Side-chain replacements in an antibody Fv modelled against a fish acylphosphatase

The surface covered by the binder on this acylphosphatase from Percomorphaceae comprised several helical stretches and neighboring loops, with a mixture of charged, polar and hydrophobic side chains.

Target sequence: MKSFFMIQKRPRCGQLLSSGPHRMSDSDSAGRKLLSVDFEIFGHVQGVCFRMYTESEGLRRGLVGWVKNTCSGTVVGQVQGPAEKVEDMKVWLSKEGSPSSRITRASFTNQRNIDKLELSGFKTRF

Starting Fv: VH: QVQLTESGPGLVAPSQSLSITCTVSGFSLTYYHVHWVRQPPGKGLEWLVVILGGGLAFYNSALKSRLSISKDNSKSQVFLKMNSLQTDDTAMYYCARLGQLAYWGQGTTLTVSS VL: DIELTQSPATLSVTPGDSVSLSCRASQSVDSHLHWYQQKSHESPRLLIKYASELDSGIPSRFSGSGSGTDFTLSINSVETEDFGMYFCQQHSGAPLTFGGGTKLEIK

The two are predicted to dock like this:
């Protein structure tokens, strides 16, 4: 089979990208409280660019982590960084998400203080 | 009680720039997206831009060369700028929080006329 | 962009009539189709979200149906307060787009 049916559908993700850069924060502040938290987001959260927006929002807020779709139709991941920024991200994950998503529930587990970041960047996993 | 309120210049000459402000209350701009939508007199609604909680913005591609959006989370204000105004930019301009729930401002009228 | 075509452009009815308004999308929006009411000099008011879900406080005489590309807003027994403009809106892709509207007016 050599024929690929490559009909381009208009992408559902936000293709109208802003001029604003993504920013990464690091753990450069001595004495800054760092948190790690795991999350699972329920609802219509797959096929709505949720992972891309989570990655972008995490980086923009100076956080590190990862995000992944599950076979159960949820989105899971981990966020680490300054406590205030982690708390802001938890609210975004539970209340807003990607523009096209419909969040019905968010679960946060394994929240803990950490001495240093355990991850680098914010990455989509498969 | 979620509220959004637009304020702008009312009347602007062609080729000038629009600056309008959306002041929000009852929610934090740190978390929620804010959209701008306009409506020419007697016509439909046209989406312009969204700014996300983290500050990333997405623009209507037909207008993005003339639009910019920014915000000040501590003042609960979102700022829309549009350059090179023409008479067909005359419209009601709304800011809105659109998602699982919808909240609209009352709108501010812009007239572009010499 | 995803175009939304609303029909009819104007619908003249007597209070007590039941009506249906159509919205067609140029490509599938799944169920990411919302309906707004807009009265003169007012902001849009959300009626139906996700094609068929009534927003809080919306009278049960309003209902929505459809998925994919063909959507219907129905008003069972129109009341005098229902006259105004009705817009559909999709949130499946960027940019958000709106239909041209249907004016519901008294006969």
């Amino acid at each position: 089979m050599k024929s690929f049916f490559m009909i381009q559908k208009r992408p559902r993700c936000g293709q109208l990208l802003s001029s604003g850069p993504h920013r990464m924060s690091d753990s450069d502040s001595a004495g800054r409280k760092l948190l790690s938290v795991d999350f699972e987001i329920f609802g219509h959260v797959q096929g709505v660019c949720f992972r891309m927006y989570t990655e972008s929002e995490g980086l923009r807020r100076g956080l590190v982590g990862w995000v992944k779709n599950t076979c159960s139709g949820t989105v899971v991941g981990q966020v680490q960084g300054p406590a205030e920024k982690v708390e802001d991200m938890k609210v975004w994950l539970s209340k807003e998400g990607s523009p096209s998503s419909r969040i019905t529930r968010a679960s946060f587990t394994n929240q803990r203080n950490i001495d240093k970041l355990e991850l680098s960047g914010f990455k989509t996993r498969f | 009680q979620v509220q959004l309120t637009e304020s702008g210049p009312g009347l602007v000459a062609p080729s000038q720039s629009l600056s309008i402000t959306c002041t929000v209350s009852g929610f934090s701009l740190t978390y929620y997206h804010v959209h701008w939508v306009r409506q020419p007199p007697g016509k439909g609604l046209e989406w312009l831009v969204v700014i996300l909680g983290g500050g990333l913005a997405f623009y209507n591609s037909a207008l993005k060369s003339r639009l910019s959006i920014s915000k000040d989370n501590s003042k609960s204000q979102v700022f829309l700028k549009m350059n090179s105004l023409q008479t067909d930019d005359t419209a009601m301009y709304y800011c809105a929080r659109l998602g699982q729930l919808a909240y609209w401002g009352q709108g501010t009228t812009l007239t572009v006329s010499s | 962009d995803i175009e939304l075509t609303q029909s009819p452009a104007t619908l003249s009815v007597t209070p007590g009539d039941s009506v249906s308004l159509s919205c067609r999308a140029s490509q599938s929006v799944d169920s990411h189709l919302h309906w707004y009411q807009q009265k003169s000099h007012e902001s849009p008011r959300l009626l139906i979200k996700y094609a068929s879900e009534l927003d809080s406080g919306i009278p049960s005489r309003f209902s929505g149906s459809g998925s994919g590309t063909d959507f219907t807003l129905s008003i069972n027994s129109v009341e005098t307060e229902d006259f105004g403009m009705y817009f559909c809106q999709q949130h499946s892709g960027a940019p958000l787009t709106f239909g041209g509207g249907t004016k519901l007016e008294i006969k």

Heavy- and light-chain residues carry the prefixes H: and L:, target residues carry none, and numbering is sequential along each chain. All structures and effects on binding were computed rather than measured. Each candidate was built from and compared with the working design, the best so far. Initially this was the starting Fv, which had no reliable binding pose.

With L:S31E/L:Y50F/L:A94T, one replacement in each light-chain CDR, the modelled interface improved. A defined pose emerged in which L:E31 hydrogen-bonded to H44, L:F50 lay against R102 and L:T94 hydrogen-bonded to Y53. Carboxylates and hydroxyls suit such polar partners, and an aromatic face suits arginine, although the separate contributions were unresolved. This candidate became the working design.

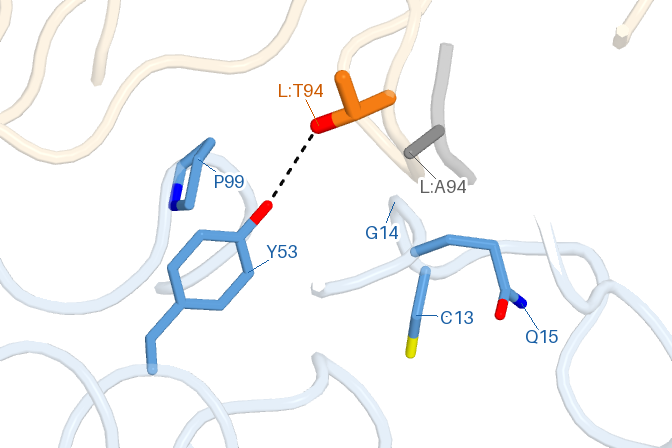
L:A94T is shown near G14, Y53 and P99, with the old side chain in gray, the new one in orange and target residues in blue. Only one of the repeated predictions is pictured each time, with dashes for its possible hydrogen bonds; a bond that most other predictions lack is treated as absent in the text.

H:Y31F/H:G54L, in CDR-H1 and CDR-H2, was computed to be strongly unfavorable and was discarded. H:Y31 had rested on D88 and V91, and the H:G54 backbone had hydrogen-bonded to E57, but the candidate could not be placed reliably. Leucine may have crowded that close backbone approach.

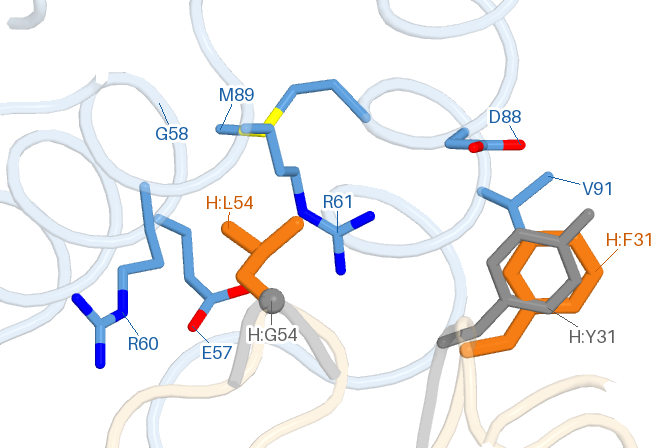
H:Y31F/H:G54L is overlaid on the earlier pose beside E57, R61, D88 and V91.

H:L52M/H:G54S/L:T94A, in CDR-H2 and CDR-L3, was expected to reduce affinity sharply and was dropped. No dependable pose remained. Alanine could not supply the L:T94 hydrogen bond to Y53, while the other replacements altered the residues facing Y53 and E57, so any of them could have contributed.

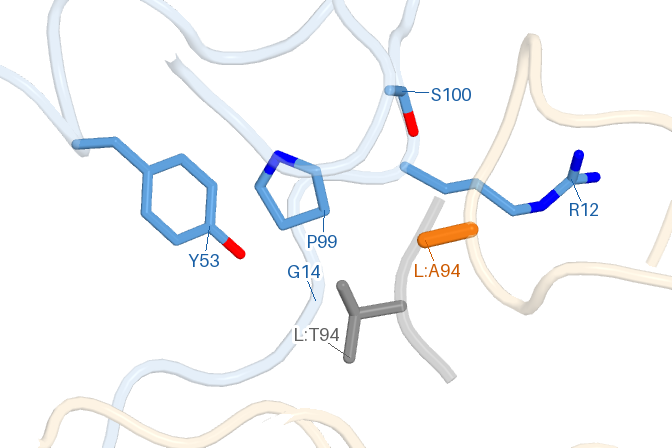
L:T94A is shown with R12, G14, Y53 and P99.

H:H33N/H:F58I, in CDR-H1 and CDR-H2, was computed to be favorable. H:N33 kept the histidine's hydrogen bonds to W92, E96 and the G97 backbone and added a side-chain bond to E96, but no longer touched S98 or P99. H:I58 retained contact with Y53, exchanging Q15 and L16 for G14. Nearby, H:L52 reached P99, H:L56 reached Y53, and L:T94 switched its bond from Y53 to the G14 backbone. The smaller side chains may have let the loops settle more closely. Both replacements were carried forward.

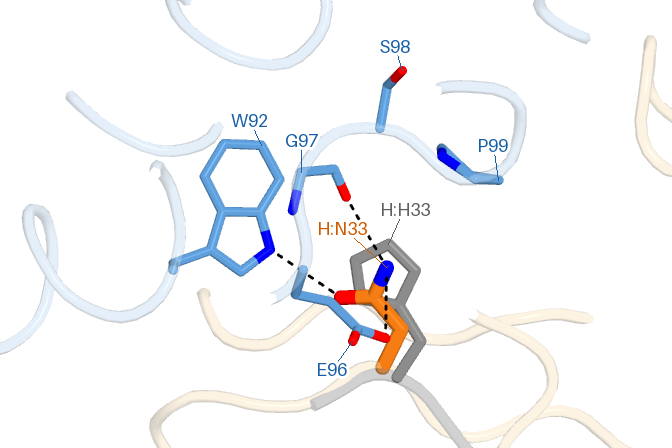
H:H33N is shown with W92, E96, G97 and P99.

The modelled interface improved greatly with H:N33Y/H:Q100K/L:P95T, in CDR-H1, CDR-H3 and CDR-L3. H:Y33 gave up the side-chain bond to E96, kept the other hydrogen bonds and packed against P99, a good partner for an aromatic ring. H:K100 bonded to the backbone of S101, where glutamine had used that of I103, and lay along R102. Neither residue at L:95 made lasting target contact. The pose shifted, bringing the H:G55 backbone to R60, H:I58 to L16 and L:H32 to S100, while H:L52 left E57 and P99 and H:L56 left Y53. The gain may have reflected this overall reseating, and the candidate became the working design.

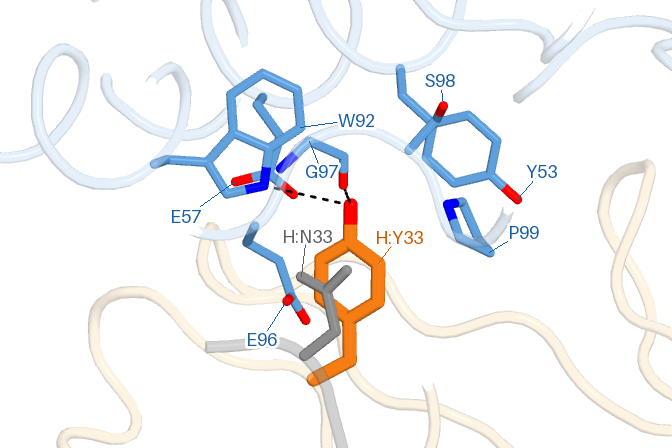
H:N33Y is shown among Y53, W92, E96 and P99.

H:G54Q/L:H91I, in CDR-H2 and CDR-L3, was expected to reduce affinity greatly and was rejected. The pose became uncertain. L:H91 had packed against P99 and bonded to S100 through its backbone. Branched isoleucine may have disturbed that fit, or glutamine may have obstructed the approach to E57.

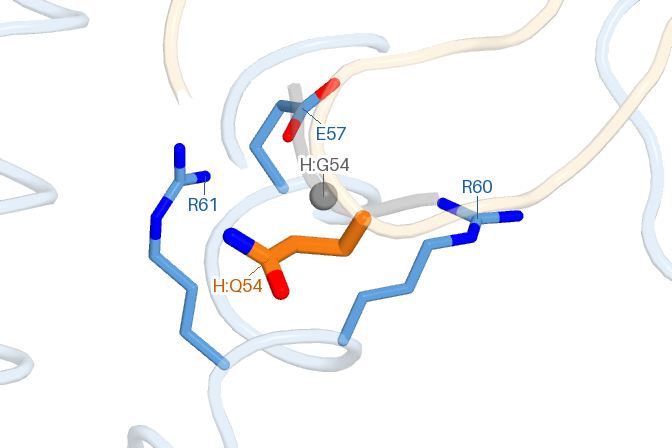
H:G54Q is shown near E57, R60 and R61.

Combining H:G54Q with L:F50Y/L:E53L in CDR-L2 was computed to be highly unfavorable, and the working design stood. Again no reliable pose was found. Besides replacing the glycine, this candidate altered the ring against R102 and removed the L:E53 carboxylate that had formed a salt bridge with that arginine.

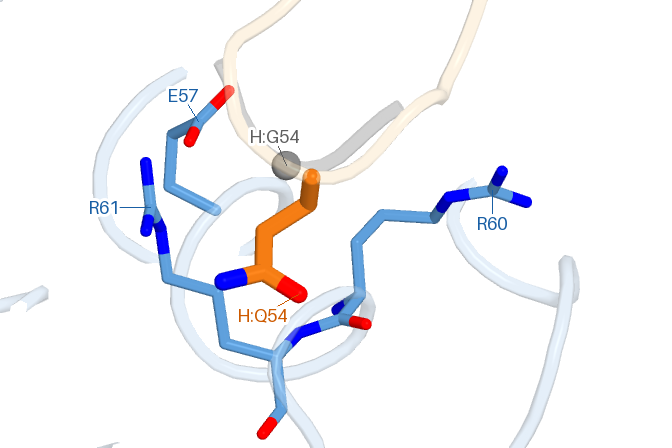
H:G54Q is overlaid on the earlier pose beside E57, R60 and R61.

H:Y32P/L:S28G/L:S92P, in CDR-H1, CDR-L1 and CDR-L3, left the modelled interface about as good as before and was not retained. H:P32 only grazed E96, whereas tyrosine had covered K95 and E96. L:P92 still touched R12 but lost serine's hydrogen bonds to it, and L:G28 lost a marginal R12 contact. H:Y33 also lost its backbone bond to E96. New packing of H:Y31, which moved from D88 to W92 and K95, and of H:Y33 against Y53 may have compensated.

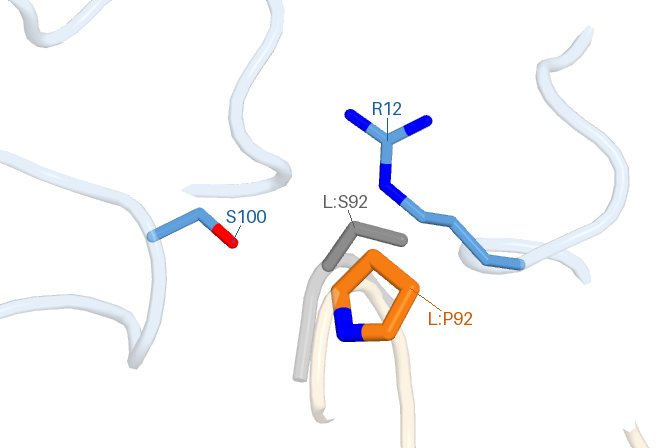
L:S92P is shown with R12 and S100.

H:L56V/L:S28G, in CDR-H2 and CDR-L1, was computed to be neutral and was set aside. The shorter valine kept contact with R60 but not L16, while L:G28 brushed R10 instead of R12. Neither lost contact appeared essential.

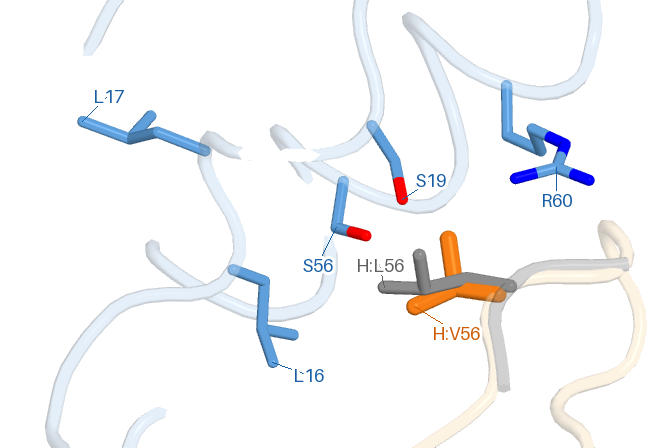
H:L56V is shown near L16, S56 and R60.

With H:G54K/H:G55Q in CDR-H2, the modelled interface deteriorated severely, and the pair was discarded. The glycines had bonded to E57 and R60 through their backbones, and without them the pose was undefined. Although lysine could in principle pair with E57, this turn probably needed glycine's small size or conformational freedom.

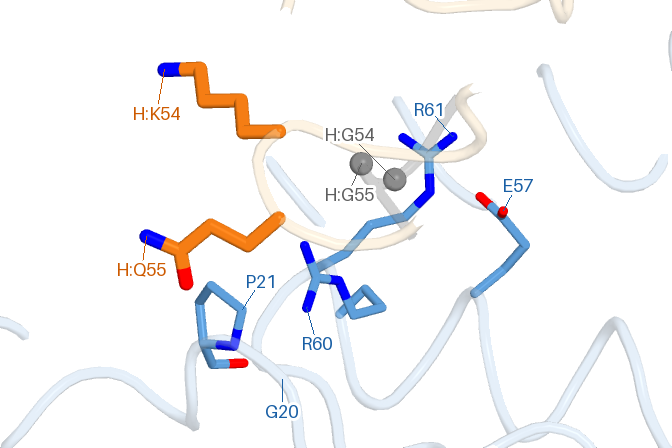
H:G54K/H:G55Q is overlaid on the earlier pose beside E57, R60 and R61.

H:Y31F/H:L56I/L:S28V, in CDR-H1, CDR-H2 and CDR-L1, was expected to reduce affinity and was not kept. H:F31 preserved the packing against D88 and V91, H:I56 kept R60 but traded L16 for S56, and L:V28 met Q8 and R10. These contacts did not clearly explain the decline. The surviving pose did suggest that H:G54L had been the more disruptive partner of H:Y31F earlier.

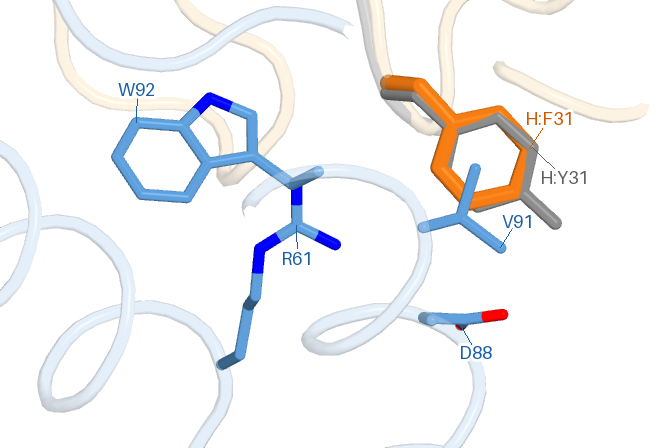
H:Y31F is shown with R61, D88, V91 and W92.

H:Y33H/L:H32S, in CDR-H1 and CDR-L1, was expected to leave affinity essentially unchanged and was not adopted. H:H33 lost the contacts with W92, G97 and P99 but gained a side-chain bond to E96. L:S32 hydrogen-bonded to S100 in place of histidine's packing, and L:F50 also reached S100. These exchanges may have balanced, suggesting that tyrosine at H:33 was not indispensable.

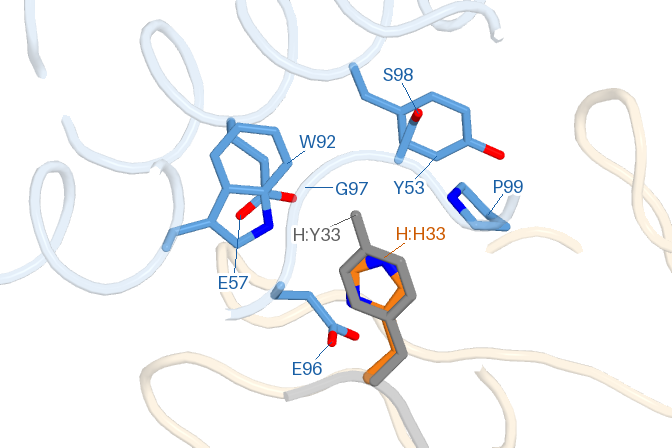
H:Y33H is shown among W92, E96, G97 and P99.

The modelled interface deteriorated markedly with L:E53R/L:G93R, in CDR-L2 and CDR-L3, and the candidate was rejected. L:R53 put a positive charge beside R102 where the salt bridge had been. L:R93 lay against R12, and glycine's backbone bond to Y53 was gone. Although the H:A57 backbone gained a bond to S19, the H:Y33 backbone lost E96, L:H91 lost P99 and L:T94 lost M52. Charge repulsion was the likely cause.

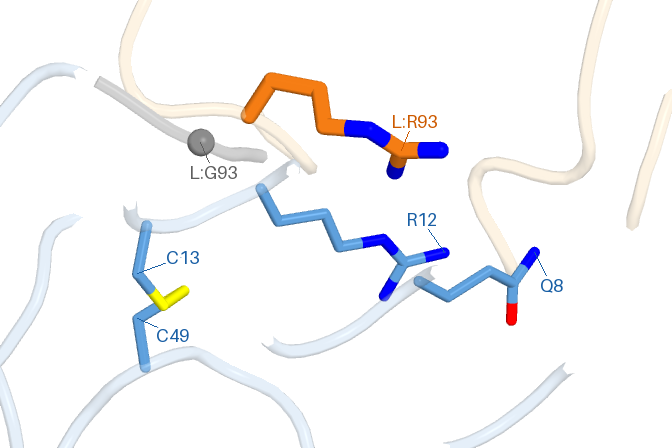
L:G93R is shown near Q8, R12, C13 and C49.

H:Y31L/H:Y32F/H:L52P, in CDR-H1 and CDR-H2, was computed to be very unfavorable and was dropped. No credible pose survived. The tyrosines had covered D88, V91, K95 and E96, and H:L52 had packed against Y53. Proline may have distorted CDR-H2, but its effect could not be separated from the others.

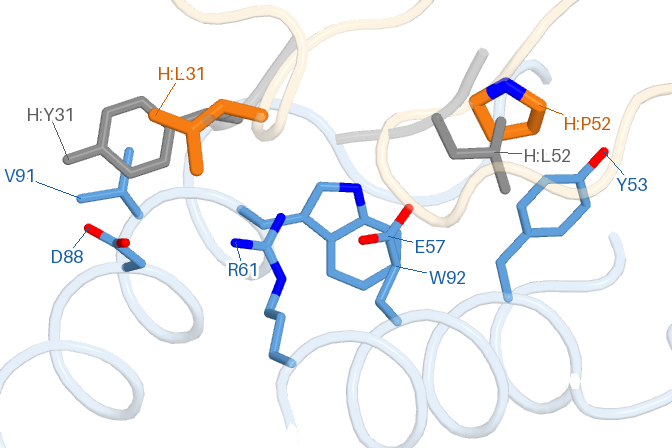
H:Y31L/H:L52P is shown with Y53, E57, D88 and V91.

The best design overall carried H:H33Y/H:F58I/H:Q100K/L:S31E/L:Y50F/L:A94T/L:P95T. It had a well-defined modelled interface and was expected to bind far better than the starting Fv.

Final Fv: VH: QVQLTESGPGLVAPSQSLSITCTVSGFSLTYYYVHWVRQPPGKGLEWLVVILGGGLAIYNSALKSRLSISKDNSKSQVFLKMNSLQTDDTAMYYCARLGKLAYWGQGTTLTVSS VL: DIELTQSPATLSVTPGDSVSLSCRASQSVDEHLHWYQQKSHESPRLLIKFASELDSGIPSRFSGSGSGTDFTLSINSVETEDFGMYFCQQHSGTTLTFGGGTKLEIK

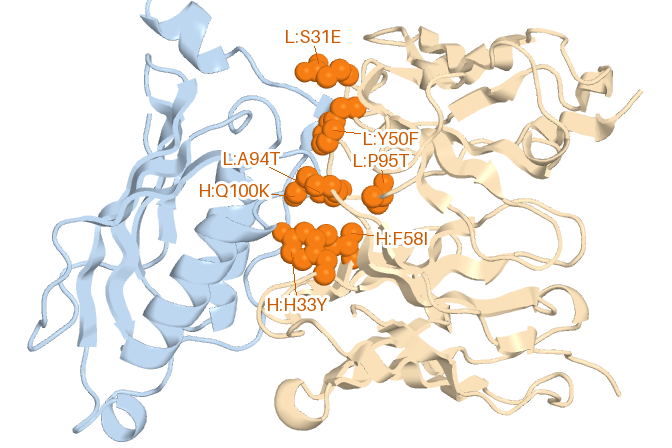
The final complex is shown with the target in pale blue, the binder in pale orange and side chains that differ from the start as orange spheres.

Overall, the predictions favored glycine at H:54 and H:55, with their backbones approaching E57 and R60. Every candidate that replaced H:G54 lost its pose, although each also carried other changes. They favored acidic residues opposite the target's arginines, L:E53 at R102 and L:D30 at R12, together with L:E31 near H44 and an aromatic L:50 against R102. The patch around W92, E96 and P99 suited a hydrogen-bonding side chain at H:33, flanked by the H:31 and H:32 tyrosines. Aliphatic residues at H:52, H:56 and H:58, with threonine at L:94, covered Y53, R60, L16 and M52, while H:K100 and L:H91 engaged the loop from P99 to R102. Some variation was tolerated at L:28, L:32, L:92, H:32 and H:56. The predictions argued most strongly against adding side chains to the CDR-H2 glycines and against placing arginine at L:53 and L:93, opposite R102 and R12.